Target, ubiquitin-fold modifier-conjugating enzyme 1: MTEGWDTGTKETVRKIPLLSINEGPRDKELWEKRLKEELQALIKYIQINKGTDSDWFTITSNKDGTHWSGKCWYVHELIKYEFDFEFDIPATYPTTAPEIKIPSLDGKTAKMYRGGAICLTVHFKPLWAKNSPRFGIGHAMCLGLAPWMAAEIPHMVDNGVISNDS

Starting nanobody (VHH): QVQLVETGGGLVQPGGSLRLSCTASGFTFSDSVLHWVRQAPGKGLEWLSGIGAGNRLRFYADSVKGRFTISRDNAKNTLYLQMNSLQPDDTAVYFCAKSDGLFSIDEFDYWGQGTQVTVSS

Folding the sequences together gives this model.
């Protein structure tokens, strides 16, 4: 199931509540019920991170829960790198996983599409499809964005593509 | 300017109930997502509950789910927290807070001054 992820990630993701409502923003009533599940799971994940000194992101949403944005951090060789990220909830959510963008990194790695959308096609998207509708935003952060940053940020820093010049 | 004023705190015995109010001014109340947060003596801030602007979506931390009820009266620009089955570890200063987005538990635009709730026999 999570074969391509490290042990710490596998342990953490098991603590994130699974979701059940198989409906996205097209169905206004069921979307509200889905959002309740999303918020509860996300709150749990954030609380786990704070309790284990792994507080690596903040996140907010617009008023109807269809656009999400935040800040994320990665520490490489004792230097903290900060990025803004964002995503929209796709019309076919939760069948289709969200496409997470880091616009400041657009064009800086081959593991990214035009506009800064991070590439998660090899491991995350197949896992999402296998677990739909049980995965939500918290799972996308834990299994998608975090491992992508761990794989890509060190390479970009070591090759001089980004720097902590803020 | 934006103001949030909490009232309704006090001393209550274990098992008792209390209703907190938060009166708001200086912004469009009905468009805002509103929250209750508390701080026990010597502890950090603990988010408790939030209520959505348009859909009345209500959500709670596990520590208060089933005992506390968030509600709002847009005509009175007032947010409420009904607290039932209070226990000594509910003793804290209670704050209301405002955000513009549906989800925000670490970042709020404005806070009230707080109201003290003490649960003691």
């Amino acid at each position: 199931m999570t074969e391509g992820w490290d042990t710490g990630t596998k342990e953490t993701v098991r603590k994130i509540p699974l979701l059940s409502i198989n409906e996205g923003p097209r169905d206004k009533e069921l979307w509200e019920k889905r959002l309740k599940e999303e918020l509860q799971a996300l709150i749990k994940y954030i609380q786990i991170n704070k309790g284990t000194d792994s507080d690596w992101f903040t996140i907010t949403s617009n008023k109807d829960g269809t656009h999400w944005s935040g800040k994320c951090w990665y520490v490489h060789e004792l230097i903290k790198y900060e990025f803004d990220f964002e995503f929209d909830i796709p019309a076919t959510y939760p069948t289709t996983a969200p496409e997470i963008k880091i616009p400041s990194l657009d064009g800086k790695t081959a593991k990214m599409y035009r506009g800064g959308a991070i590439c998660l096609t090899v491991h995350f998207k197949p896992l999402w499809a296998k677990n739909s509708p049980r995965f939500g935003i918290g799972h996308a952060m834990c299994l998608g964005l975090a491992p992508w940053m761990a794989a890509e940020i060190p390479h970009m820093v070591d090759n001089g593509v980004i720097s902590n010049d803020s | 300017q934006v103001q949030l004023v909490e009232t309704g705190g006090g001393l209550v015995q274990p098992g008792g109930s209390l209703r907190l109010s938060c009166t708001a001014s200086g912004f469009t109340f009905s468009d805002s997502v509103l929250h209750w947060v508390r701080q026990a003596p010597g502890k950090g801030l603990e988010w408790l509950s939030g209520i959505g602007a348009g859909n009345r979506l209500r959500f709670y931390a596990d520590s208060v789910k089933g005992r506390f009820t968030i509600s709002r009266d847009n005509a009175k620009n007032t947010l409420y927290l009904q607290m039932n089955s209070l226990q000594p570890d509910d003793t804290a200063v209670y704050f209301c807070a405002k955000s513009d987005g549906l989800f925000s538990i670490d970042e709020f635009d404005y806070w009230g001054q707080g109201t003290q709730v003490t649960v003691s026999s």

The site combined a target helix running from E32 to Q47, strand residues I59 to S61 and W68, and a loop carrying N62 and K63. The binder's CDR3 lay between helix and strand, while CDR2 and the framework met the helix. Numbering is sequential along each chain and follows no antibody scheme. All structures and outcomes here were predicted by a model, and none was measured.

## Candidate 1

D100E+D106G altered two CDR3 aspartates. Binder D100 had grazed target K63, and D106 had formed a salt bridge with target K50. The pair was predicted to be harmful, and the parent sequence was kept. The candidate could not be placed reliably. Removing the salt bridge or loosening the loop with glycine may have contributed.

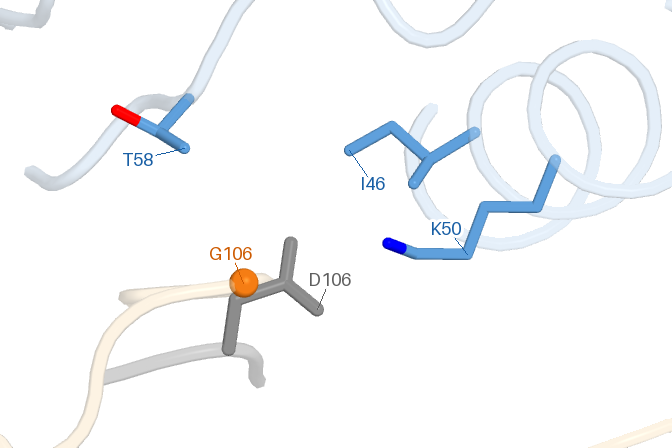
D106G near target I46, K50 and T58, with the old side chain gray, the new one orange and target residues blue. Each close-up shows one of several predicted models, with close polar atoms joined by dashes; the text follows the consensus of the predictions, so the two can differ.

## Candidate 2

L102H+F103N made the CDR3 tip polar. Binder L102 had rested against target L35, L39 and K63, while F103 had filled a pocket of target L39, L42, I43, I46, I59 and W68. The result was a large predicted loss. No dependable binding mode emerged, probably because polar groups gain little in return for shedding water on such a hydrophobic surface.

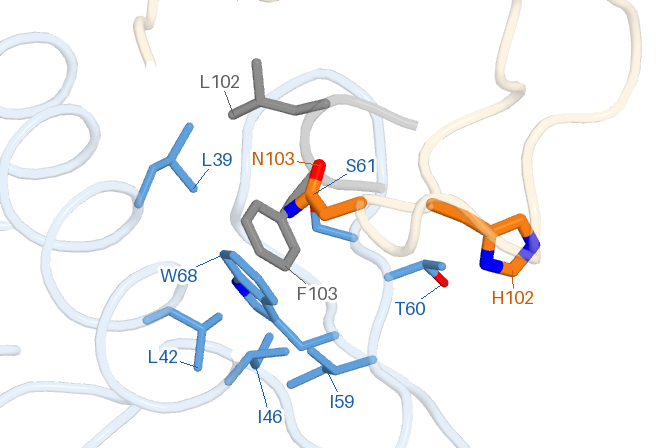
F103N and L102H overlaid on the parent's pose, near target L39, I59 and W68.

## Candidate 3

In L57Y+D100W+G101E+F103L, the pocket phenylalanine changed along with binder L57, which had contacted target E32, and D100 and G101, which had skimmed target S61 to K63. The set was predicted to be very damaging. Its placement was uncertain. Losing the ring and crowding the loop were both plausible causes.

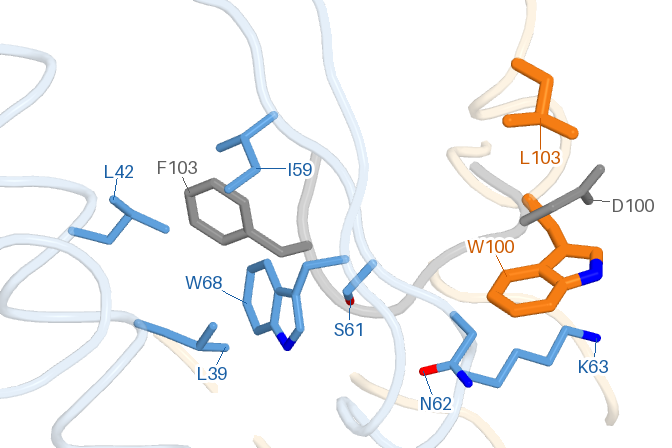
F103L and D100W overlaid on the parent's pose, near target L39, K63 and W68.

## Candidate 4

F103I+D106L put aliphatic side chains in place of the pocket ring and the partner of target K50. A predicted loss followed. No reliable structure explained it, but isoleucine may have filled the pocket poorly, and leucine could not form a salt bridge.

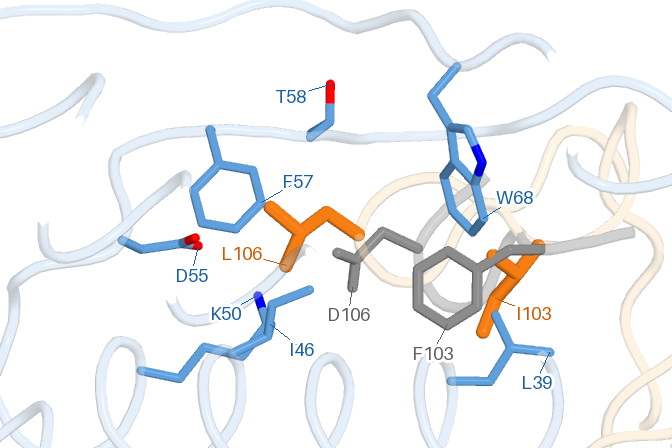
F103I and D106L with target L39, I46, K50 and W68.

## Candidate 5

D100E+L102I+S104A+E107K was again made on the starting design. Binder D100 and S104 had lightly touched target K63 and T60, respectively, and E107 had lacked a stable partner. Besides its packing, L102 had made backbone hydrogen bonds with target S61 and N62.

The combination was predicted to be helpful and became the parent sequence. Binder I102 still bonded to S61 and N62 but lost the leucine's packing. E100 and A104 made only light contact, and K107 made nothing lasting. These contacts did not explain the gain, and no single change could be credited.

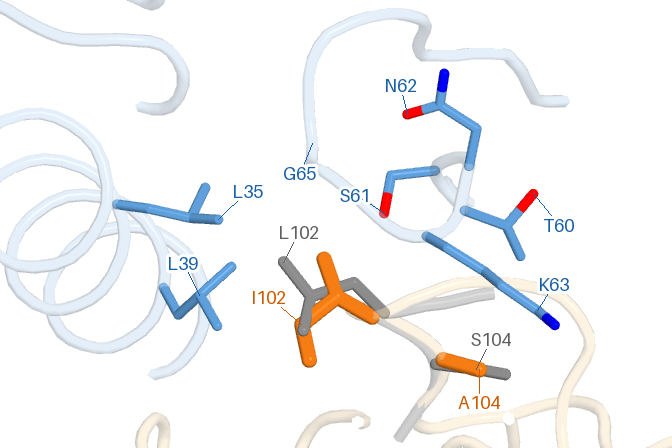
L102I and S104A with target L35, L39, T60, S61 and N62.

## Candidate 6

R56H+F103V replaced a CDR2 arginine, salt-bridged to target E32 in the new parent, and the pocket phenylalanine. This was predicted to be strongly harmful. The binder found no convincing position. Valine was probably too small for the pocket, and mostly neutral histidine would be a poorer partner for glutamate.

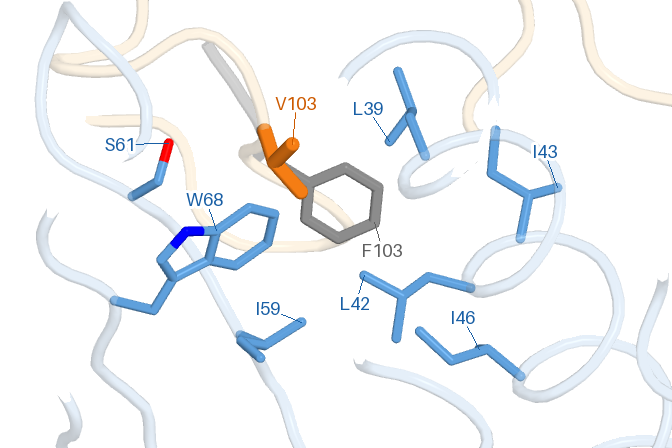
F103V among target L39, L42, I43, I46, I59 and W68.

## Candidate 7

L57I+F103Y moved a branch point in CDR2, where L57 had leaned on target L35 and K36, and added a hydroxyl to the pocket ring. The predicted loss was large. The complex was too uncertain to interpret, though burying a hydroxyl among nonpolar side chains could have been costly.

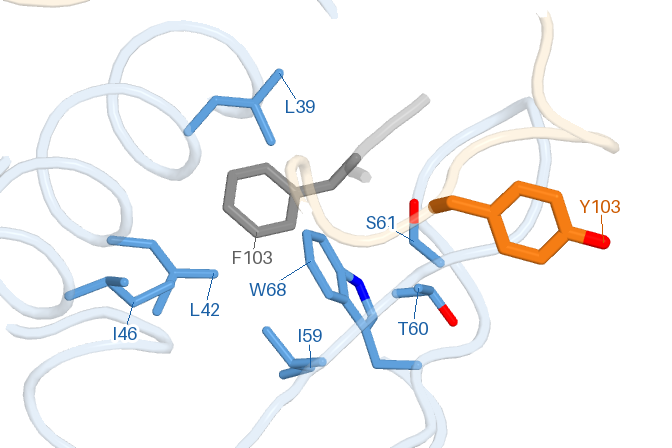
F103Y overlaid on the parent's pose, near target L42, I59, S61 and W68.

## Candidate 8

D31N+L57I paired the same CDR2 change with one in CDR1, where D31 had made a backbone hydrogen bond to target K63. It was predicted to be highly damaging. Binder N31 held no lasting contact, and I57 only brushed target L39. Since F103 was retained, the result suggested that contacts outside CDR3 also mattered.

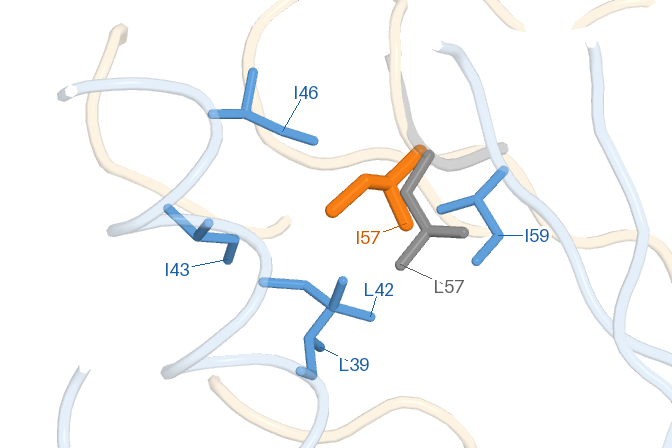
L57I with the parent binder overlaid on the new pose, near target L39, L42 and I43.

## Candidate 9

R58A+I105L shortened a CDR2 arginine that had grazed target K36 and reshaped a CDR3 side chain that had lain against target I46. The pair was predicted to be advantageous, and both changes were carried forward. Binder A58 and L105 kept the same partners, leaving the cause unclear. Less positive charge near K36 or a better fit against I46 might have helped.

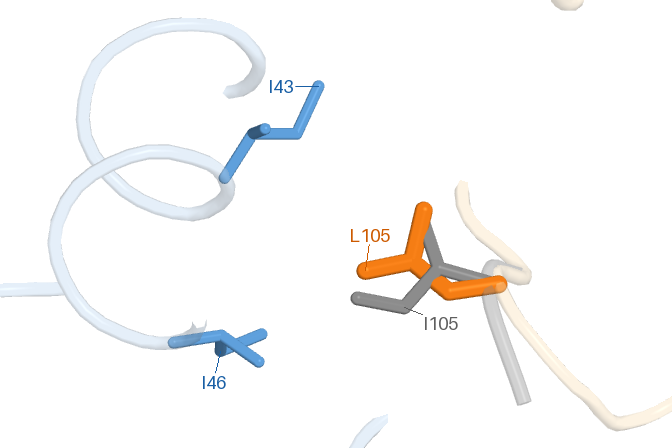
I105L beside target I43 and I46.

## Candidate 10

L57P+I102L put proline at the CDR2 contact with target L35 and K36 and restored the CDR3 leucine. Binder I102 had touched target K63 and bonded to the backbone of N62. A large predicted loss resulted, with no trustworthy placement. Proline may have distorted CDR2 while removing its packing against the helix.

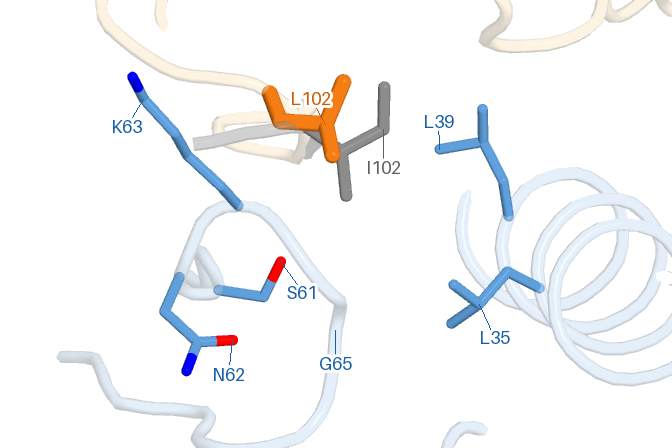
I102L with target L35, L39, N62 and K63.

## Candidate 11

A53L+I102L combined that same CDR3 reversion with a larger residue at CDR2 position 53, where alanine had made no consistent contact. This gave a predicted gain and became the parent sequence. Binder L102 reached target L35 and L39 again while keeping K63 and the N62 bond, and L53 had no regular partner. Recovered hydrophobic packing was the likely reason, although it was not isolated. This also pointed to proline as the problem in candidate 10.

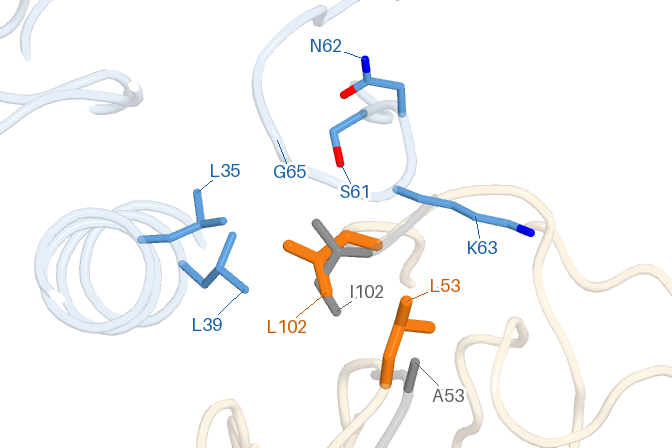
I102L and A53L with target L35, L39, N62 and K63.

## Candidate 12

A58M+E100N+G101S+L102I changed the leucine lying against target L35, L39 and K63, along with several light contacts. Binder A58 had skimmed target K36 and Q40, and E100 and G101 had sat near target K63. Together the changes were predicted to be very harmful.

Binder S101 hydrogen-bonded to target T60 and S61, N100 rested on K63, and M58 still grazed K36. I102 lost target L39 and K63, although binder L57 picked up L39. The new polar contacts apparently did not offset poorer packing at 102 or the loss of glycine's flexibility.

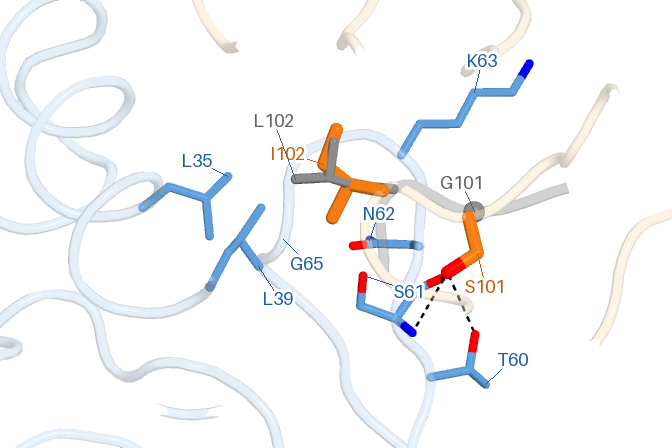
L102I and G101S with target L35, L39, T60 and S61.

## Candidate 13

L57V+F103L shrank two side chains. Binder L57 had spanned target E32, L35 and K36, and F103 had filled the pocket while its backbone bonded to target S61. The outcome was a predicted loss.

Binder V57 no longer reached K36. L103 kept target L39, L42 and I43 but lost I46, I59, W68 and the S61 bonds. Elsewhere, binder L53 gained target K63, while D62 lost target Q47 and L102 lost its bond to target N62. Leucine seemed too small to bridge helix and strand.

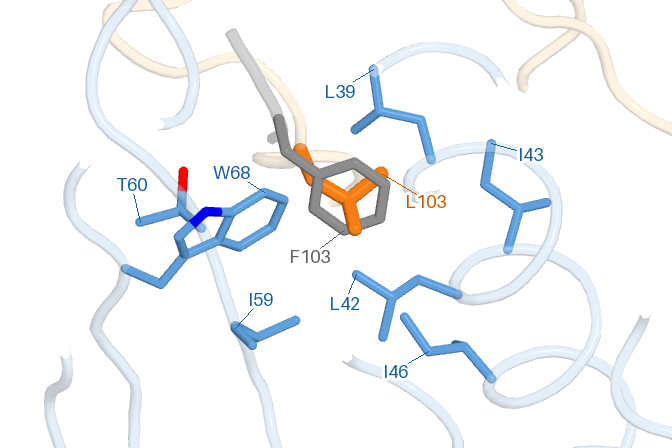
F103L among target L39, L42, I43, I46, I59 and W68.

## Candidate 14

Of the residues changed in L53P+A104S+D106G+K107E, only K107 had made steady contact, with target T60. The set was predicted to be severely damaging. Binder E107 lost that contact and G106 made none, while P53 met target K63 and S104 brushed I59 and T60. The backbone bonding of binder F103 moved from target S61 to T60, and L102 took up S61. This suggested an unfavorable slip of CDR3 along the strand.

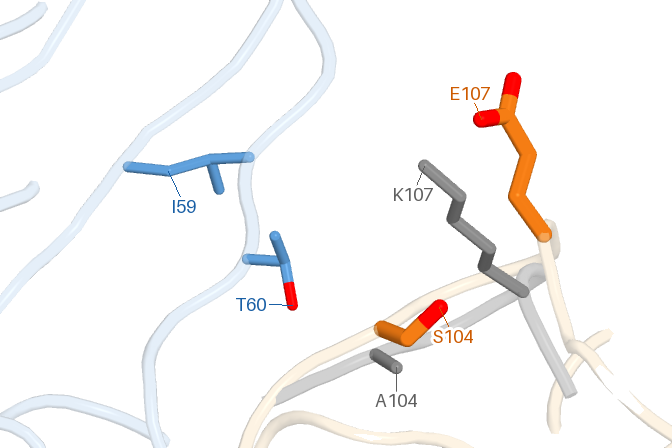
A104S and K107E beside target I59 and T60.

## Candidate 15

A58R+K107E restored two starting residues, replacing the alanine near target K36 and Q40 and the lysine against target T60. The predicted loss was large. Binder R58 grazed K36, E107 only skimmed target T58 and T60, and L102 gained a backbone bond with target S61. Such modest shifts hardly explained the size of the loss, so unfavorable charge at either position was a possible cause.

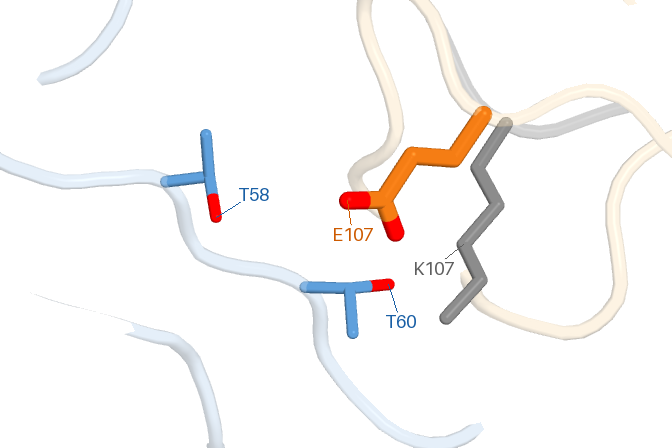
K107E beside target T58 and T60.

## Candidate 16

L57W+F103Y enlarged both the CDR2 residue against target E32, L35 and K36 and the ring in the pocket. It was predicted to be strongly harmful. No reliable arrangement was found. Tryptophan may have been too bulky against the helix, and the tyrosine hydroxyl may again have suited the pocket poorly.

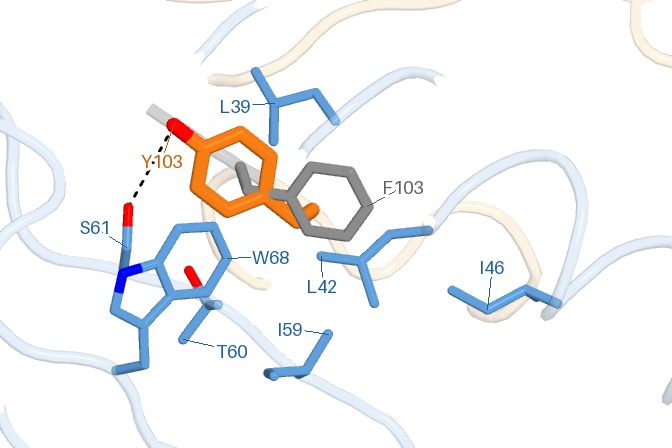
F103Y overlaid on the parent's pose, near target L39, I46, I59 and W68.

## Final design

Candidate 11 was the best overall, a large predicted gain over the start with a confidently modelled interface. It carried A53L+R58A+D100E+S104A+I105L+E107K, with position 102 back at leucine.

Final sequence: QVQLVETGGGLVQPGGSLRLSCTASGFTFSDSVLHWVRQAPGKGLEWLSGIGLGNRLAFYADSVKGRFTISRDNAKNTLYLQMNSLQPDDTAVYFCAKSEGLFALDKFDYWGQGTQVTVSS

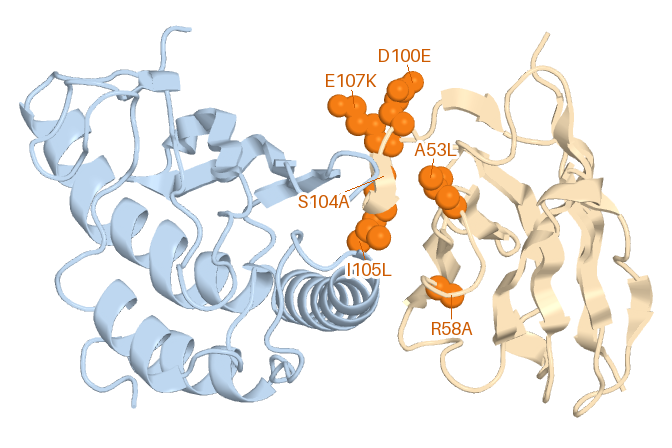
The final complex, with the target pale blue, the binder pale orange and side chains that differ from the start as orange spheres.

## What the predictions favored

The predictions favored a hydrophobic CDR3 tip held by backbone hydrogen bonds to target S61 and N62. Binder F103 filled the pocket between the helix and target I59 and W68. Every candidate with a smaller or more polar residue there lost ground, though each also carried other changes. Leucine at 102 covered target L35 and L39 more fully than isoleucine, and L105 covered target I46.

Along the helix, the favored design kept leucine at binder position 57, aromatic W47 and F59 against target I43, and salt bridges from binder R56 to target E32 and binder D62 to target K44. Backbone hydrogen bonds linked binder D31 to target K63 and binder Y60 to target Q40. At the edges, alanine at 58 with lysine at 107 was strongly preferred to arginine with glutamate.

The predictions argued against polar residues at the tip, replacing L57 or F103, and trading hydrophobic fit for extra hydrogen bonds.